# Designing an antibody Fv against SdhE

Target, the FAD assembly factor SdhE: MDIDNKPRIHWACRRGMRELDISIMPFFEHDYDTLSDDDKRNFIRLLQCDDPDLFNWLMNHGEPTDQGLKHMVSLIQTRNKNRGPVAM

Starting Fv: VH: EVQLVESGGGLVQPGGSLRLSCVASGFSISWNDMNWVRQAPGKGLEWLSYINFDGTIKYYADSVKGRFTISRDNAKNSMYLQMNSLRAEDTAVYYCVRREPGTLDEDVLTEGFSWGQGTLVTVSS VL: DIVMTQSPLSLPVTPGEPASISCRSSQSLLLSGLNYLDWYLQKPGQSPQLLIYLASYRASGVPDRFSGSGSGTDFTLKISRVEAEDVGVYYCMQDLDSITFGQGTRLEIK

Computed backbone of the complex, before any changes:
Amino acid sequence: MDIDNKPRIHWACRRGMRELDISIMPFFEHDYDTLSDDDKRNFIRLLQCDDPDLFNWLMNHGEPTDQGLKHMVSLIQTRNKNRGPVAM
Amino acid sequence: EVQLVESGGGLVQPGGSLRLSCVASGFSISWNDMNWVRQAPGKGLEWLSYINFDGTIKYYADSVKGRFTISRDNAKNSMYLQMNSLRAEDTAVYYCVRREPGTLDEDVLTEGFSWGQGTLVTVSS
Amino acid sequence: DIVMTQSPLSLPVTPGEPASISCRSSQSLLLSGLNYLDWYLQKPGQSPQLLIYLASYRASGVPDRFSGSGSGTDFTLKISRVEAEDVGVYYCMQDLDSITFGQGTRLEIK
Repeated sequence: MDIDNKPRIHWACRRGMRELDISIMPFFEHDYDTLSDDDKRNFIRLLQCDDPDLFNWLMNHGEPTDQGLKHMVSLIQTRNKNRGPVAM
Repeated sequence: EVQLVESGGGLVQPGGSLRLSCVASGFSISWNDMNWVRQAPGKGLEWLSYINFDGTIKYYADSVKGRFTISRDNAKNSMYLQMNSLRAEDTAVYYCVRREPGTLDEDVLTEGFSWGQGTLVTVSS
Repeated sequence: DIVMTQSPLSLPVTPGEPASISCRSSQSLLLSGLNYLDWYLQKPGQSPQLLIYLASYRASGVPDRFSGSGSGTDFTLKISRVEAEDVGVYYCMQDLDSITFGQGTRLEIK
């Protein structure tokens, strides 16, 4: 996947659950361009995971075994926390 | 392969009730937000109701609030719309609509939402 | 509810000519730099199909003659060269709060 294909990546940030949208979409919008190329690739790999895994990880119910994905979940949570709630 | 099939439509008198069902196949609805949308004959699309993936959050359009109740049974891969106190203006095709996750596959045509074929509800004396 | 208003409601077009459809929302659809406005085409007897998401991004498989623009409350869908297969009803839809649709614009070949 081309890390510069932002329209496709952006579309993949849209999930089947609103709860995921409010975590993933703001991170993509505000933070993706600041990521290293390796972090961008790990974000894309994270987007390939199923919604149940993403929901559990982002809601602190478990964590990925893959270290790149684990880092990315932590980064999303940290950047969102520092920015505050998006849709309210 | 992915399908949403609505059923339970029919002819009903004003003030009557109907229960619509939406059964999914080819995927599990357990992790999807789901919606009901209707289209009156010759008219546009009208969103009616939303239910989140586990049923803890439900929203309704003002036109149906208090008369319609959305529910889901994830074990049966099904969603429902209980329609009470039906009126002539409720005559429409009713669609079950799944919020479809985006995809990274550039070769896949995406629709943003998966739609069923619809079930006709006619409210007439 | 966020009210979506389209114009025109009927759009007869000569094949090969451009077409333009306007959509206005009662509230800004801009959140965190993104406009939560989609465009759909409903061909006769079919379910709606996504053309444009987030105001300006073409969905996969949509011809590049379709483009979207606008921000906040005012949005436009353009078809640079209308083809016979483009006939149907075009809807704008907001996905910011409890999805709502515009009235639809019926595009027809004249």

Binder residues are marked HC (heavy chain) or LC (light chain) and numbered sequentially along each chain. Unmarked residues belong to SdhE. All structures and effects on binding are computational judgments of a modelled interface, not measurements.

## The site

The Fv sits over the R14–M17 loop and its flanking helices. HC W31 and HC F53 cover M17 and F55, while HC D33 hydrogen-bonds to the backbone of G16 and R18. CDR-H3 runs past R14 and sets HC L104 against I9 and A12. The LC lies along P7, H10, W11, M25 and E29, and LC D95 forms a salt bridge with R14.

Each mutant is built on the best design so far, the incumbent, and compared with it.

## The R14 loop and its flanking helices

With HC N32->Q, HC D105->Q, LC Y36->F and LC Y53->V, predicted binding comes out weaker than for the starting Fv, which remains the incumbent. Both HC positions only graze the target before and after, and LC F36 still rests on M25. LC V53 keeps contact with W11 but cannot make the tyrosine's hydrogen bond to the P7 backbone, and HC T110 also leaves W11. Thinner coverage of this helix may contribute, though no single substitution can be blamed.

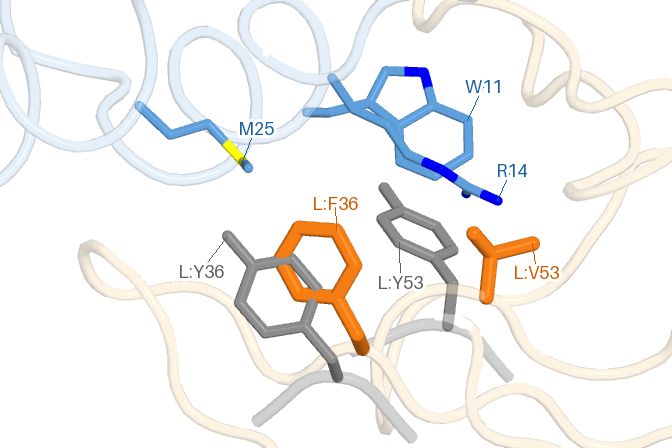
LC Y53->V and LC Y36->F near W11, R14 and M25, with the old binder overlaid on the new pose, old side chains in gray, new ones in orange and target residues in blue. These views use one predicted model apiece and draw its polar contacts as dashes; the text goes by what most predictions agree on, which may be fewer bonds.

With HC P101->E, HC E106->Q, HC G112->D and HC F113->M, the modelled Fv may well bind less avidly, and the mutant is dropped. HC E101 still lies against R15 and G16 but brings a negative charge near D51. HC D112 loses the glycine's backbone hydrogen bond to R14, HC Q106 loosens from R8, and HC M113 gives up a faint contact with R14. Both repulsion and lost contacts are plausible causes.

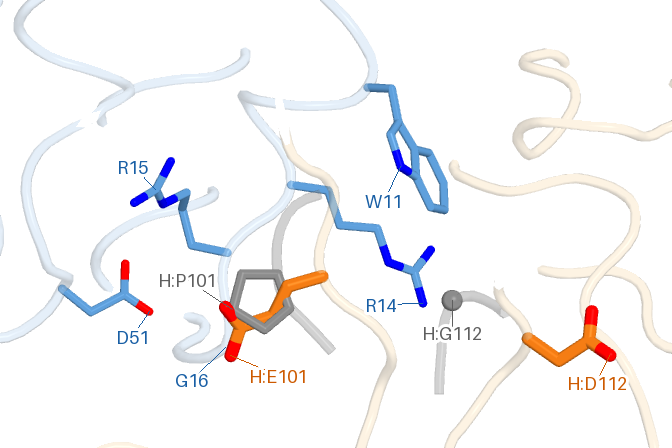
HC P101->E and HC G112->D with W11, R14, R15, G16 and D51.

Judged against the incumbent, LC L31->R confers no predicted change in binding and is not kept. The leucine rests on V86 and A87, whereas the arginine forms a salt bridge with E29. Nearby, LC Y36 gains contact with H10, but LC L54 leaves H10 and LC L34 leaves E29. The gains and losses may simply cancel.

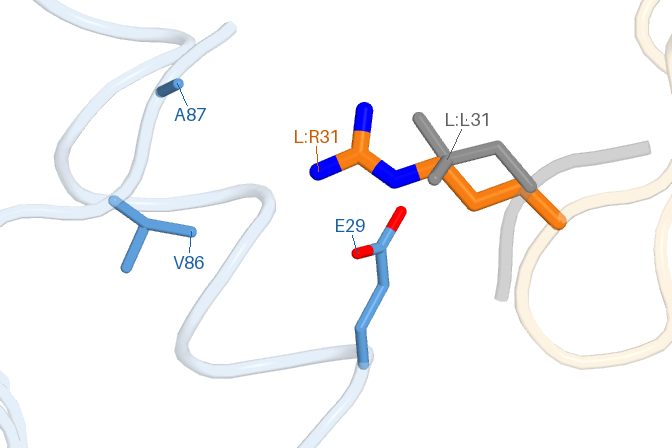
LC L31->R with E29, V86 and A87, the old binder overlaid on the new pose.

The computed effect of HC R99->T, HC E100->M, HC T110->L and HC G112->V on binding is neutral, so the incumbent stands. Replacing HC R99 removes a salt bridge with D21 and a hydrogen bond to the R15 backbone, but also takes a positive charge away from R14. HC positions 100 and 112 lose their backbone hydrogen bonds to R14. HC V112 instead leans on W11 and R14, HC T99 meets G16, and HC L110 stays on W11. New packing and reduced repulsion could offset the missing polar bonds.

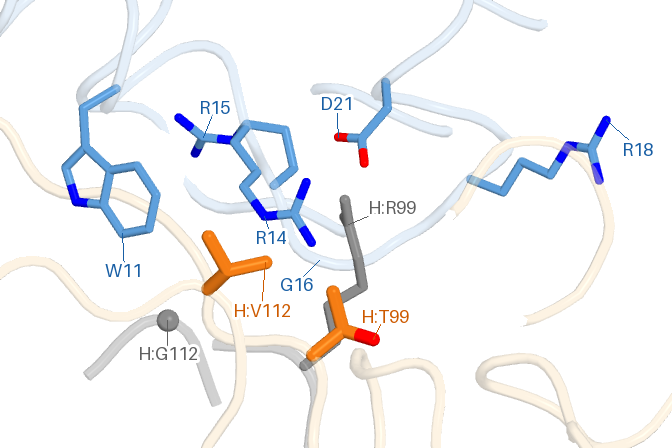
HC R99->T and HC G112->V with W11, R14, R15, G16, R18 and D21.

## Around R18

In the mutant carrying HC D33->E, LC Y36->A, LC Y53->F and LC D95->P, the Fv's predicted hold is unchanged, and nothing carries forward. HC E33 leaves M17 but keeps the hydrogen bonds to the G16 and R18 backbone and adds a salt bridge with R18. LC A36 and LC P95 lose steady contact with the target, and LC F53 keeps W11 without the bond to P7. The new salt bridge may compensate for these losses.

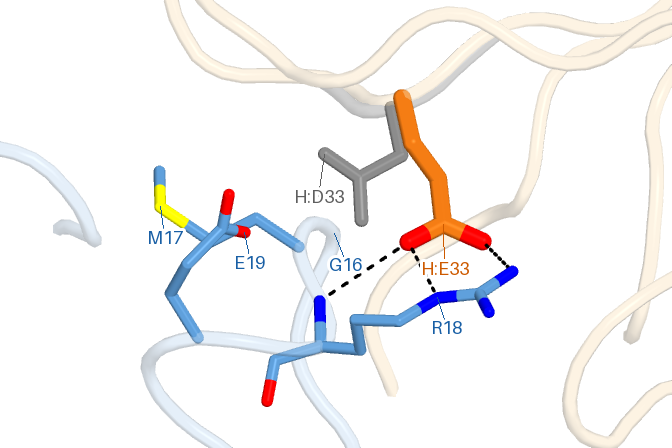
HC D33->E beside G16, M17, R18 and E19.

With HC D33->G alone, computed binding comes out weaker than for the incumbent, so the aspartate stays. Glycine preserves the backbone bond to G16 but has no side chain to touch M17 or bond to the R18 backbone. Those contacts seem to be worth more than relief from the like charge of E19.

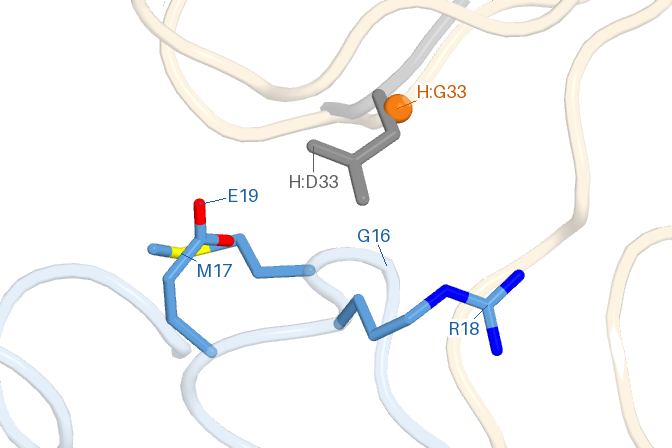
HC D33->G beside G16, M17, R18 and E19.

With LC D95->N, the Fv is expected to bind much as before, and the substitution is not kept. The salt bridge with R14 and the backbone hydrogen bond to R18 give way to a glancing contact with R14. That ion pair apparently adds little net benefit, perhaps because both charges must shed water to form it.

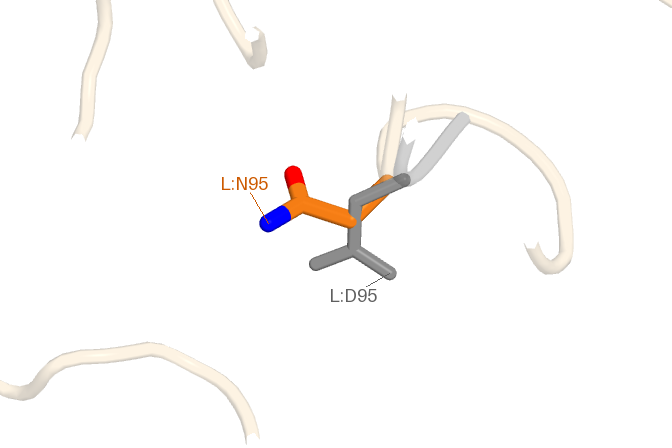
LC D95->N, the old binder overlaid on the new pose, with no target residue near enough to draw.

## The HC loops from R8 to R18

Judged against the incumbent, HC T103->E confers improved predicted binding, and this mutant becomes the incumbent. Threonine and glutamate both merely brush R8, W11 and A12, so the contacts do not explain the gain. Longer-range attraction to R8 and other nearby arginines is one possibility.

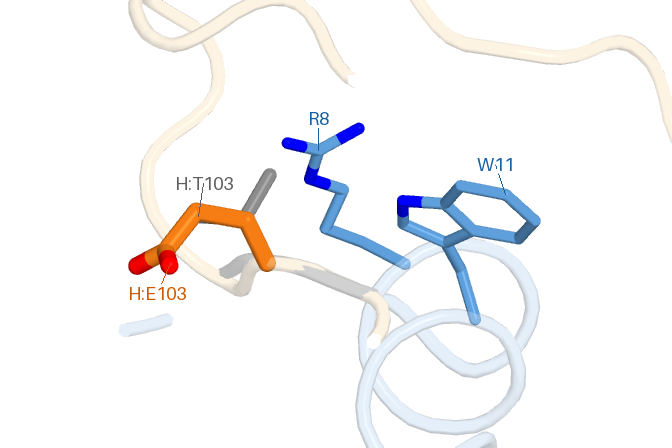
HC T103->E near R8 and W11.

The modelled effect of HC G112->R on binding is an improvement, and it carries forward alongside HC E103. Glycine offers only a backbone hydrogen bond to R14. Arginine lies against W11 and R14 and hydrogen-bonds to the backbone of both, while HC L104 gains I44 and LC Y36 gains R14. A long side chain tipped with hydrogen-bond donors appears to fit well enough to outweigh the like charge of R14.

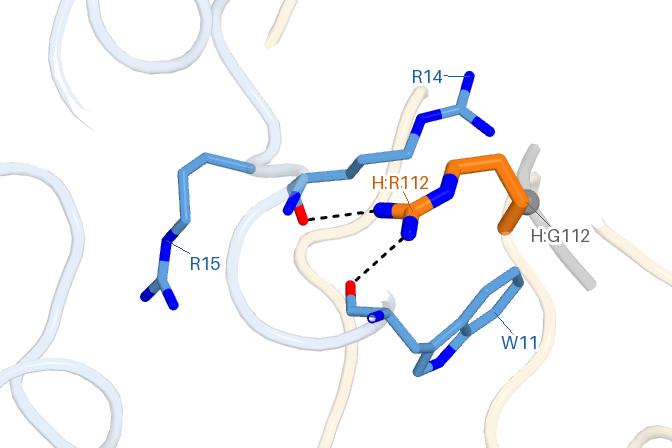
HC G112->R with W11, R14 and R15.

In the HC D33->Y mutant, the predicted hold on SdhE is far weaker, and the aspartate again stays. Tyrosine keeps the G16 bond and rests on M17 and R18, but loses the hydrogen bond to the R18 backbone. HC R112 also loses its bond to the R14 backbone. Glycine and tyrosine both lack the R18 bond, whereas glutamate retains it in a neutral mutant, which suggests that this bond matters. The ring's bulk may add to the cost.

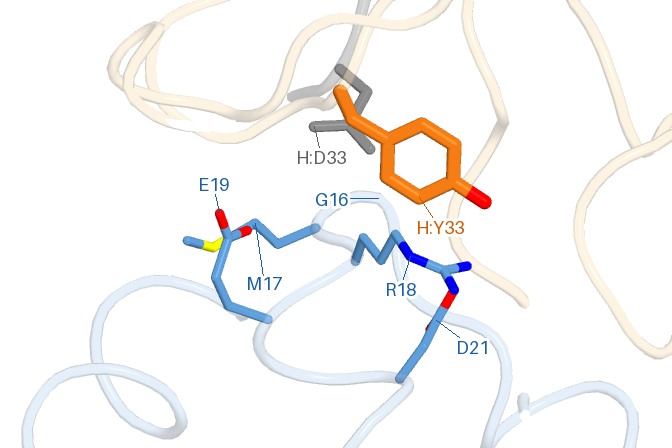
HC D33->Y with G16, M17, R18, E19 and D21.

## The outer helices and the central loop

With HC F53->Q, HC L104->K, LC Y53->W and LC L54->I, modelled binding comes out far weaker, and the incumbent stands. HC L104 occupies a largely nonpolar patch that includes M1, I9, A12, I44 and L47, which the lysine abandons for a salt bridge with D50. HC Q53 hydrogen-bonds to E19 but loses F55, and HC G102 loses its backbone bond to R14. Both LC positions keep their contacts, so lost hydrophobic packing on the HC is the likelier cause, although neither HC substitution is tested alone.

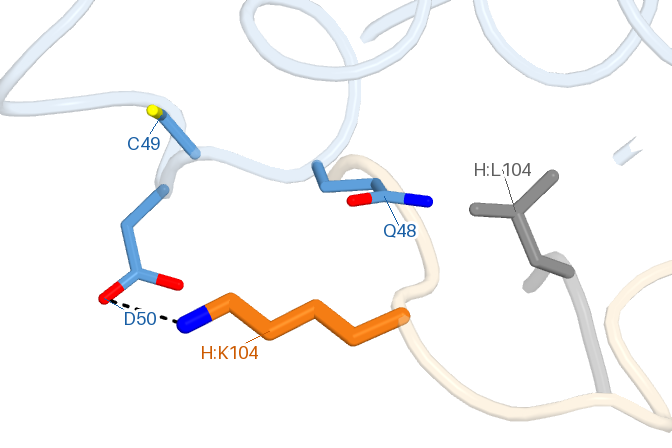
HC L104->K near Q48, C49 and D50, the old binder overlaid on the new pose.

With HC N32->S, LC S32->F, LC Y57->I and LC L96->F, the Fv is predicted to bind less avidly, and the mutant is set aside. LC F32 spreads over M25, P26 and E29 but lacks the serine's hydrogen bond to E29. LC I57 no longer reaches P7, while HC S32 and LC F96 remain peripheral. HC R112 also loses its bond to the R14 backbone. Any of these losses could outweigh the added packing.

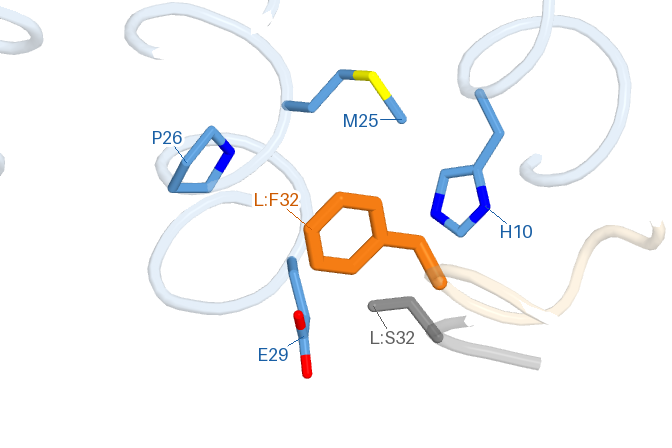
LC S32->F with H10, M25, P26 and E29, the old binder overlaid on the new pose.

Judged against the incumbent, HC R112->D confers greatly diminished predicted binding, so the arginine stays. Aspartate gives up the packing on W11 and R14 and the hydrogen bonds to their backbone, leaving only a bond from its own backbone to R14. LC Y36 also slips off R14. Although its charge is opposite to that of R14, the aspartate forms no salt bridge, which suggests that reach and hydrogen-bond donors matter more here than charge pairing.

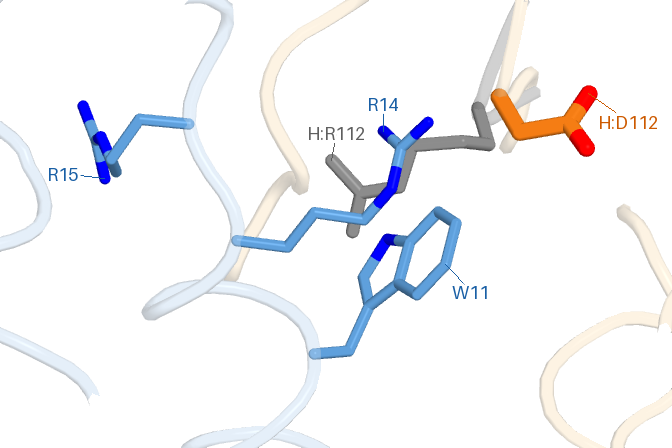
HC R112->D with W11, R14 and R15.

The computed effect of LC L31->R, LC S32->V, LC R58->P and LC D97->T on binding is an improvement, and all four carry forward. Where LC L31 now only skims E29 and A87, arginine forms a salt bridge with E29, hydrogen-bonds to the A87 backbone and rests on M88. LC V32 stays against E29 without the serine's hydrogen bond, LC T97 grazes R18, and LC position 58 makes no lasting contact either way. The arginine's contacts are a tempting explanation, but LC L31->R alone is neutral in the starting Fv, so the credit belongs to the set in this background.

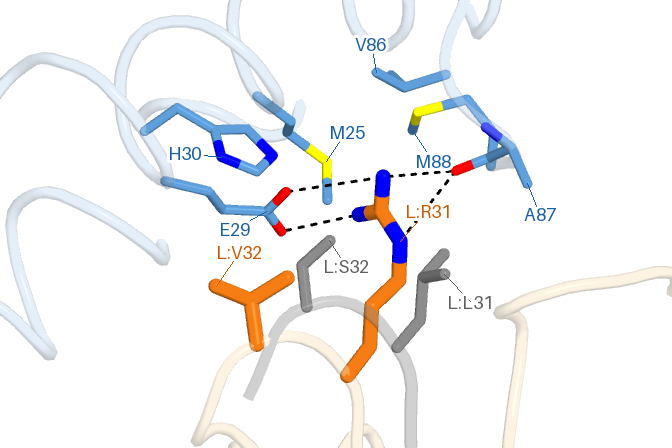
LC L31->R and LC S32->V with M25, E29, H30, V86, A87 and M88.

In the mutant carrying HC P101->E, HC R112->F, LC D38->P and LC D95->K, the predicted hold is far weaker, and the incumbent stands. The Fv cannot be placed reliably on SdhE, so its new contacts are unknown. In the incumbent, HC P101 rests on R15, HC R112 bonds to the W11 and R14 backbone, LC D38 brushes W11, and LC D95 pairs with R14. Phenylalanine lacks the arginine's donors, lysine could repel R14, and removing or adding a proline may reshape a loop. Their separate effects cannot be told apart.

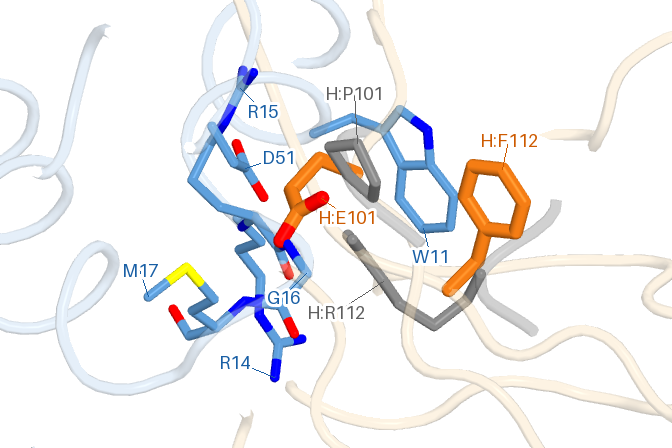
HC P101->E and HC R112->F with W11, R14, R15, G16, M17 and D51, the mutant overlaid on the earlier design's pose.

## What SdhE wants from a binder

The best design carries HC T103->E, HC G112->R, LC L31->R, LC S32->V, LC R58->P and LC D97->T. Its interface is modelled with confidence, and its predicted binding is far better than that of the starting Fv.

Final Fv: VH: EVQLVESGGGLVQPGGSLRLSCVASGFSISWNDMNWVRQAPGKGLEWLSYINFDGTIKYYADSVKGRFTISRDNAKNSMYLQMNSLRAEDTAVYYCVRREPGELDEDVLTERFSWGQGTLVTVSS VL: DIVMTQSPLSLPVTPGEPASISCRSSQSLLRVGLNYLDWYLQKPGQSPQLLIYLASYPASGVPDRFSGSGSGTDFTLKISRVEAEDVGVYYCMQDLTSITFGQGTRLEIK

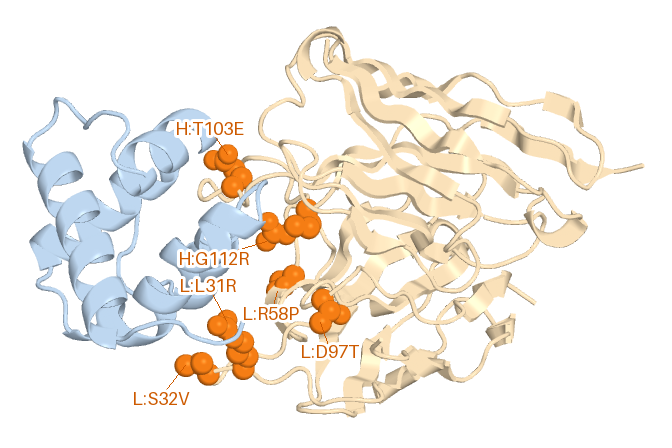
The whole final complex, with SdhE in pale blue, the Fv in pale orange and the side chains that differ from the start as orange spheres.

The predictions favor side chains that hydrogen-bond to the target's backbone between W11 and R18. The clearest cases are arginine at HC 112, which outperforms glycine and aspartate, and aspartate at HC 33, which outperforms glycine and tyrosine. Glutamate is also favored over threonine at HC 103, near R8, though the reason is uncertain.

The remaining preferences rest mainly on grouped substitutions and are less firm. They point to keeping nonpolar surfaces covered, with leucine at HC 104 on the patch around I9 and I44, and aromatic rings at HC 53 on M17 and F55, LC 53 on W11 and LC 57 on P7. HC W31 also covers M17 and F55 but is never varied. At the E29 edge, LC R31 and LC V32 are favored as part of their set.

The predictions argue against a tiny or bulky residue at HC 33, a short acid at HC 112 and, more tentatively, lysine at HC 104 or glutamate at HC 101. They also caution against choosing by charge alone: the salt bridge from LC D95 to R14 can go at little computed cost, while the favored residue at HC 112 is an arginine lying against that same R14.